The target is an acylphosphatase-like domain-containing protein from Ignisphaera aggregans.

Target sequence: MMCLKIYIKGVVKGVGYLAYIYIQAERLSIKGYARYFSDDIVEVVAIGSEDTVSRFVDRLRFHDTMAIVNNIEINKCSDIALTNVESFEIYFS

Starting nanobody, numbered sequentially along the chain: EVQLVESGGGVVQPGGSLRLSCVASRISIRNYTMAWYRQTPGNQRDWLATIFFIGFTVYADSVKGRFTVSRDNAKNTVYLQMNSLRPEDTALYYCRDFSGDYWGQGTLVTVSS

Structure prediction before any mutation:
Amino acid sequence: MMCLKIYIKGVVKGVGYLAYIYIQAERLSIKGYARYFSDDIVEVVAIGSEDTVSRFVDRLRFHDTMAIVNNIEINKCSDIALTNVESFEIYFS
Amino acid sequence: EVQLVESGGGVVQPGGSLRLSCVASRISIRNYTMAWYRQTPGNQRDWLATIFFIGFTVYADSVKGRFTVSRDNAKNTVYLQMNSLRPEDTALYYCRDFSGDYWGQGTLVTVSS
């Protein structure tokens, strides 16, 4: 199992990008969440197999929304207790 | 169609080192996530290491500190540097491309005294 914390900077708010991320996570059985970290940064936690997380990360750049992805930063999840993570959630605020 | 060709396998003594290569064609690897796996007879393929398109790397605990994945975008090649090899590292080694569902044919590594 692989757990990544991902920051995506660009034109990412109000352009359907969180909904896109949700759809990809559901298709790939990714657990975790996506949320606005700031007006121009989306934070994503992705938990899954190495196969599905690898595919998911590539799809964060290749999307069919009006978003513009300028930069992606990836880190391993810290010792954050992600207990009871059974789904992928999105948070608009 | 994407093609991946692994090479660099061979016979090596315990404690030795090998560098595997995976040459890709019909894609630019700089744009895609790549990974290494290995397989022993009677078992499923085991994930070893991933290198993401932005260069971030992740390793399985069994090889962390001994194996290093890297890429040379100019040669369209991904490498696996394997150090401190042990008999249990004996396996068929595969690289993988995530732009589709592409695998190489594998290269055999044998670690024996």

All structures and binding changes here come from computational modelling of the interface, not from measurement.

In the binder's CDR1, Thr33 hydrogen-bonds to target Asp58 and rests against Ser54. What does p.Thr33Ile do? It is predicted to destabilize the complex severely, and no reliable binding pose emerges. Isoleucine keeps threonine's branching but lacks the hydroxyl that Asp58 probably needs as a partner.

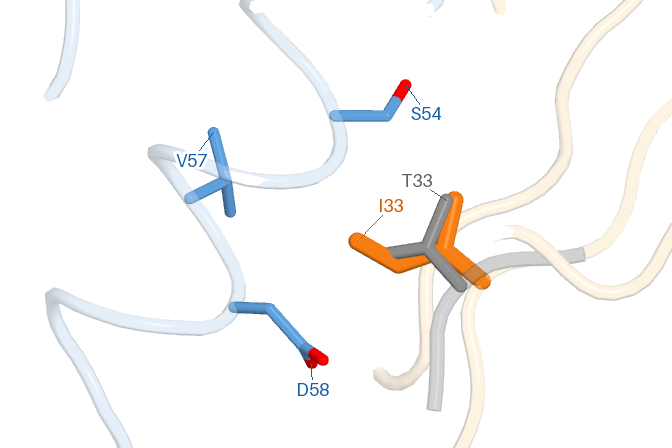
The p.Thr33Ile swap near target Ser54, Val57 and Asp58, with the old side chain gray, the new one orange and target residues blue. These views use one predicted model apiece and draw its polar contacts as dashes; the description keeps to bonds found in a majority of the models.

In CDR2, Phe53 lies against target Val57, Asp58, Arg61 and Ile72, and Phe56 against Ile74 and Asn75. How does p.Phe53Trp/p.Phe56Tyr fare? The pair is predicted to be harmful. Both rings keep their neighbors, and Tyr56 hydrogen-bonds to the backbone of target Lys76. However, binder Thr33 loses its Ser54 contact and its backbone bond to Asp58, which may outweigh the gains.

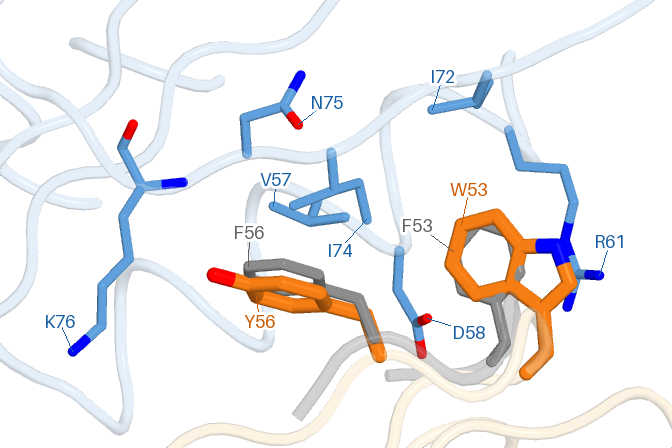
The p.Phe53Trp/p.Phe56Tyr swaps beside target Val57, Arg61, Ile72, Ile74 and Lys76.

Gly100 in CDR3 only grazes target Arg55. Does p.Gly100Thr matter? It is predicted to be harmless, with no real gain, so the baseline, the best design so far, stays unchanged. Thr100 remains peripheral, although binder Phe98 picks up packing and a backbone hydrogen bond with Arg55.

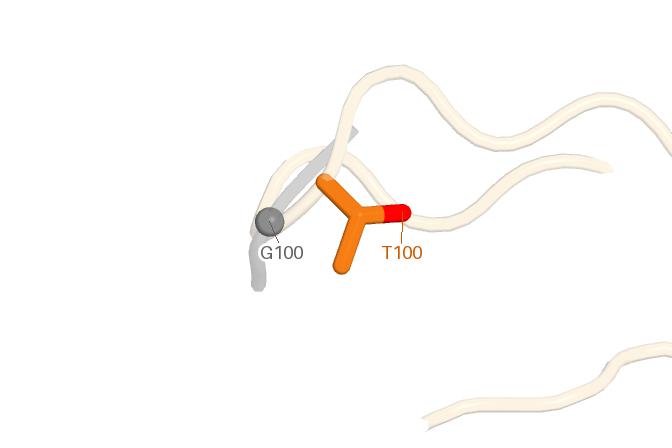
The p.Gly100Thr swap, with no target residue close enough to draw.

What about p.Gly100Lys at the same position? This swap is predicted to destabilize the complex. Lysine finds no lasting partner, and binder Thr33 loses some of its hold on target Ser54 and Asp58. Since threonine is tolerated, the trouble may be lysine's length or its positive charge near Arg55.

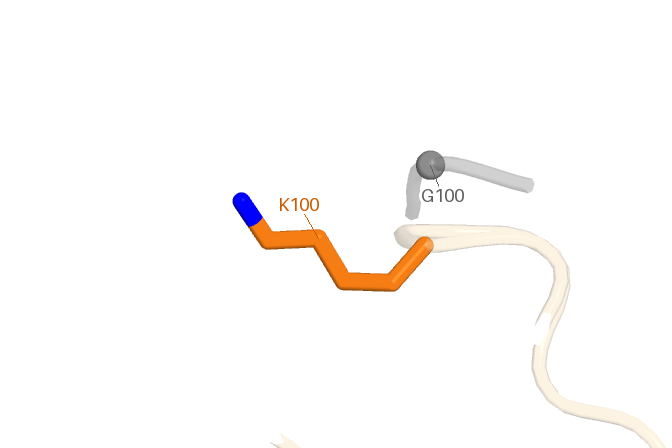
The p.Gly100Lys swap, with no target residue within drawing range.

CDR3's Arg96 forms a salt bridge with target Asp51 but also sits near the like-charged Arg55. Which way does p.Arg96Tyr tip the balance? It is predicted to be very harmful, leaving no dependable pose. The salt bridge apparently matters more than the repulsion.

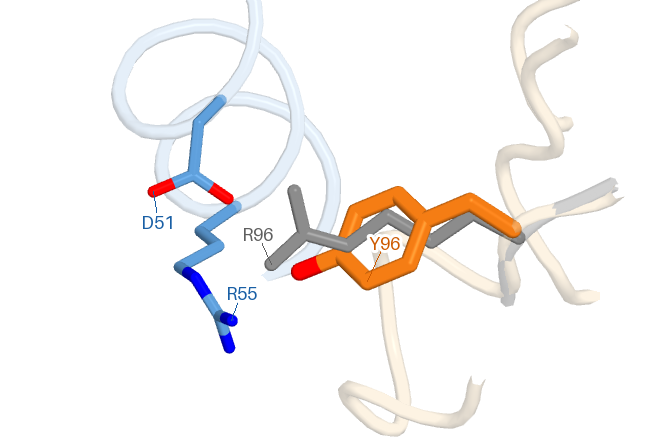
The p.Arg96Tyr variant laid onto the baseline pose, near target Asp51 and Arg55.

Binder Asp101 makes its own salt bridge, to target Arg55. What happens when both bridging residues change, in p.Arg96Leu/p.Asp101Glu? Strong destabilization is predicted, and the binder cannot be placed with confidence. Leucine cannot pair with Asp51, which could suffice as an explanation; the effect of the longer acid at 101 is unresolved.

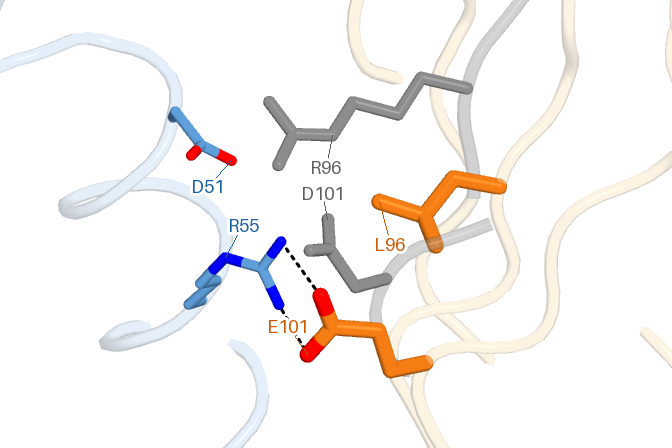
The p.Arg96Leu/p.Asp101Glu swaps by target Asp51 and Arg55.

How does p.Phe56Val/p.Asp101Met perform, replacing the ring against target Ile74 and Asn75 and the acid paired with Arg55? It is predicted to be highly harmful, with no trustworthy pose. Valine covers less of the target strand and methionine has no charge, so either swap could be responsible.

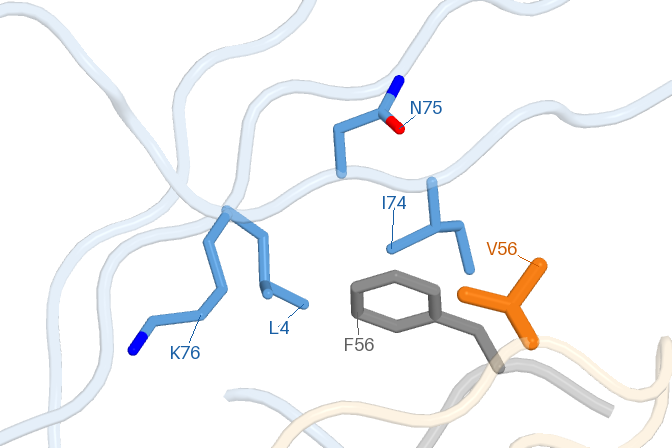
The p.Phe56Val swap near target Leu4, Ile74, Asn75 and Lys76.

Ser99 in CDR3 has no consistent contact with the target. What follows from p.Ser99Thr? It is predicted to be helpful and enters the baseline. Thr99 makes no consistent contact either, while binder Phe98 gains packing and a backbone bond with target Arg55. Those same gains bring no benefit with p.Gly100Thr, so contacts alone do not explain the result. Branching may steady the loop.

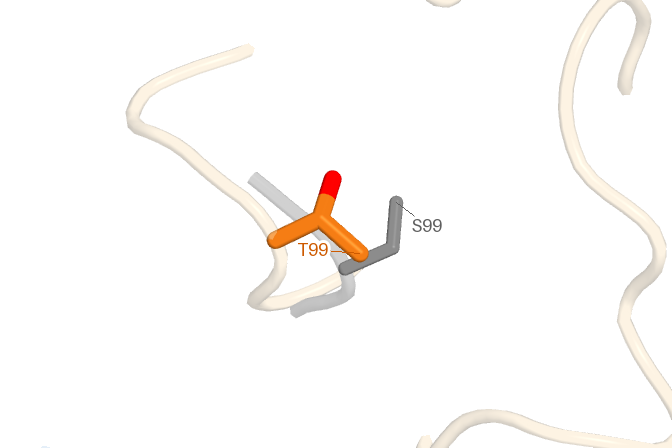
The p.Ser99Thr swap, with no target residue near enough to show.

Tyr32 in CDR1 leans on target Phe62, and Phe53 covers Val57, Asp58, Arg61 and Ile72. What is the effect of p.Tyr32Ser/p.Phe53Trp? The combination is predicted to stabilize the complex, and both swaps carry forward. Ser32 just brushes Arg61, and Trp53 keeps the old ring's contacts except Asp58. Binder Thr50 and Phe52 now engage target Ser54, while Thr33 trades its backbone bond to Asp58 for packing. Shrinking one ring may make room for enlarging the other, but neither swap is tested alone.

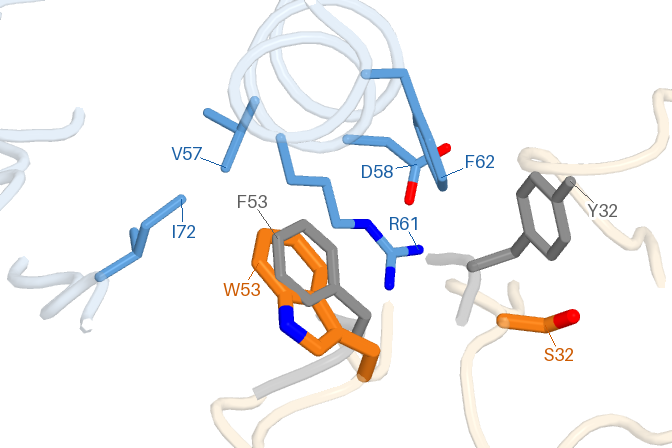
The p.Tyr32Ser/p.Phe53Trp swaps around target Val57, Asp58, Arg61, Phe62 and Ile72.

In this baseline, Thr99 hydrogen-bonds to target Asp58 and Arg61 and touches Phe62, while Arg96 still pairs with Asp51. Where does p.Arg96Phe/p.Thr99Ile lead? It is predicted to be severely harmful and yields no convincing pose. Both swaps remove polar partners of charged target residues. Losing Arg96 could be enough, as the tyrosine trial suggests.

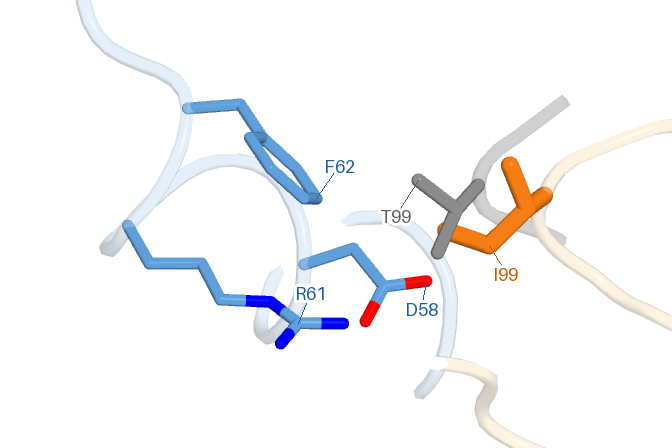
The p.Thr99Ile swap next to target Asp58, Arg61 and Phe62.

Trp53 covers target Val57, Arg61 and Ile72, and CDR3's Phe98 lies along Asp51, Ser54 and Arg55 of the target helix. What comes of p.Trp53Ile/p.Phe98Thr? The pair is predicted to destabilize the complex greatly. Ile53 makes only glancing contacts, while Thr98 and binder Tyr37, Thr50 and Arg96 all engage target Glu50. The binder appears to slip, and the new polar bonds seem a poor substitute for the rings.

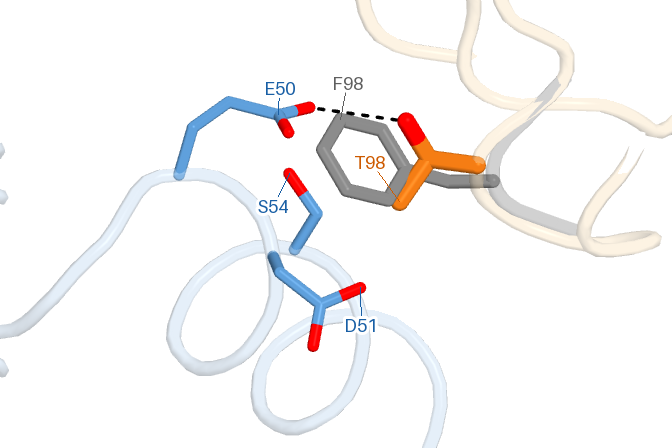
The p.Phe98Thr swap near target Glu50, Asp51 and Ser54, with the old binder laid onto the new pose.

With Ser32 skimming target Arg61 and Phe98 lying on the helix, how does p.Ser32Asp/p.Phe98Asp turn out? It is predicted to be very harmful, and no credible pose is found. Although target arginines are near both positions, Asp98 gives up the ring and would bring negative charge close to Asp51, a plausible cause. The contribution of Asp32 is unknown.

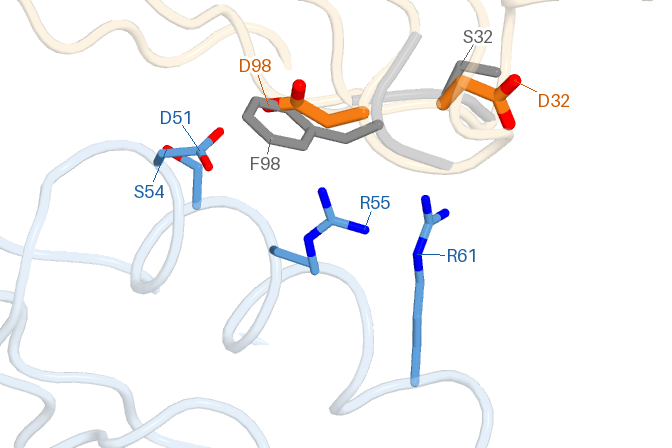
The p.Ser32Asp/p.Phe98Asp variant laid onto the baseline pose, by target Asp51, Ser54, Arg55 and Arg61.

Binder Thr33 bonds to target Asp58, and CDR2's Ile54 rests on target Ile74. What does p.Thr33Ile/p.Ile54Glu bring? A large destabilization is predicted. Ile33 packs against Ser54, Val57 and Asp58 but loses the hydrogen bond, and Glu54 hardly reaches Ile72. Binder Thr50 and Phe52 also let go of Ser54. This fits the earlier result for Ile33, so glutamate need not be at fault.

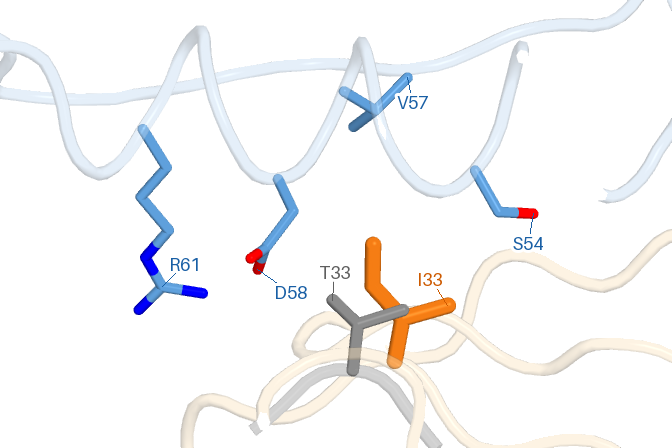
The p.Thr33Ile swap among target Ser54, Val57, Asp58 and Arg61.

How does p.Phe98Tyr affect the ring lying on target Asp51, Ser54 and Arg55? It is predicted to be harmless but no improvement, and the baseline keeps phenylalanine. Tyrosine touches the same residues, suggesting that the ring does the work and the hydroxyl adds little.

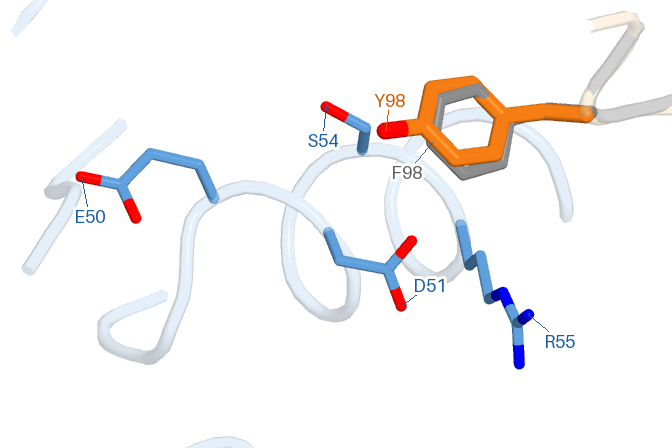
The p.Phe98Tyr swap alongside target Glu50, Asp51, Ser54 and Arg55.

Binder Ile54 offers target Ile74 a hydrophobic contact. What does p.Ile54Asn change? It is predicted to be helpful and joins the baseline. Asn54 gives up that packing and hydrogen-bonds to the backbone of target Ile72. An exposed strand edge probably suits a short amide, which can donate a hydrogen bond where isoleucine and charged glutamate cannot.

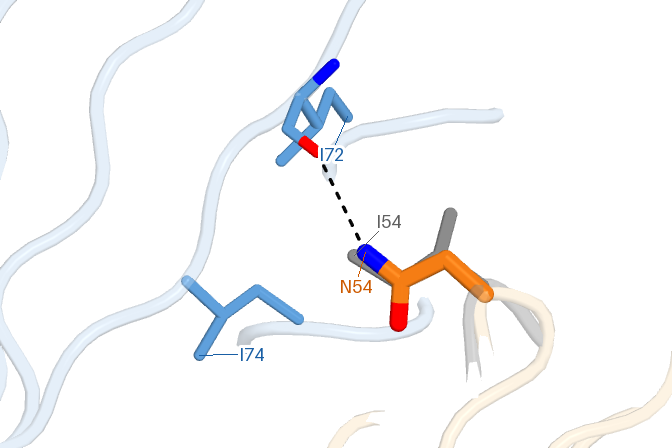
The p.Ile54Asn swap beside target Ile72 and Ile74.

Binder Thr99 bonds to target Asp58 and Arg61 and contacts Phe62. What is the result of p.Thr99Ser? The reversal is predicted to destabilize the complex, so threonine stays. Serine retains only the Asp58 bond. Threonine's methyl group likely supplies the Phe62 contact and helps orient the hydroxyl.

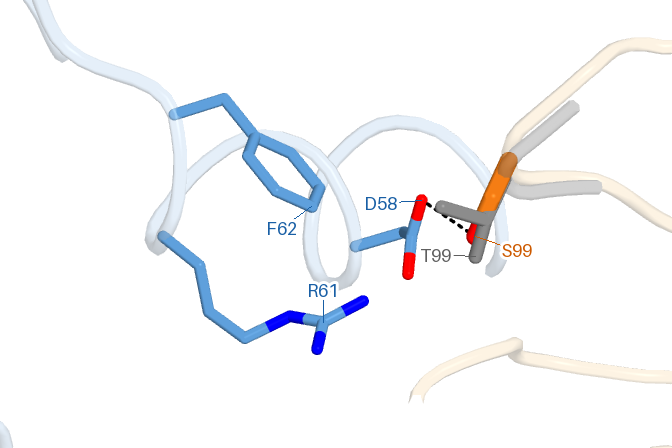
The p.Thr99Ser swap near target Asp58, Arg61 and Phe62.

The best design overall carries p.Tyr32Ser/p.Phe53Trp/p.Ile54Asn/p.Ser99Thr. It has a confidently modelled interface and is predicted to bind far better than the start.

Final sequence: EVQLVESGGGVVQPGGSLRLSCVASRISIRNSTMAWYRQTPGNQRDWLATIFWNGFTVYADSVKGRFTVSRDNAKNTVYLQMNSLRPEDTALYYCRDFTGDYWGQGTLVTVSS

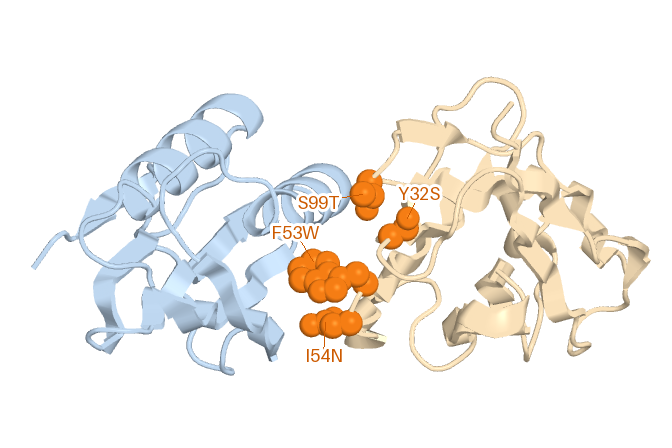
The final complex, with the target pale blue, the binder pale orange and the changed side chains as orange spheres.

Along the target helix, the predictions favor complementary polar groups: binder Arg96 for Asp51, Thr33 for Asp58, and Thr99 for Asp58 and Arg61. Binder Asp101 pairs with Arg55, though it is never changed alone. Position 98 suits a ring, either phenylalanine or tyrosine.

Across the neighboring target strands and the helix flank, they favor aromatic cover from binder Phe52, Trp53 and Phe56, with Asn54 bonding to the backbone of target Ile72. Trp53 is supported only together with the small Ser32. Binder Phe52 goes untested, as do framework Trp47 and CDR2's Val58, which both cover target Met2.

The predictions argue against isoleucine at binder position 33, losing the arginine at 96 and adding lysine at 100. Combinations that replace the rings at 53, 56 or 98 with small side chains also fare badly, even when new hydrogen bonds appear.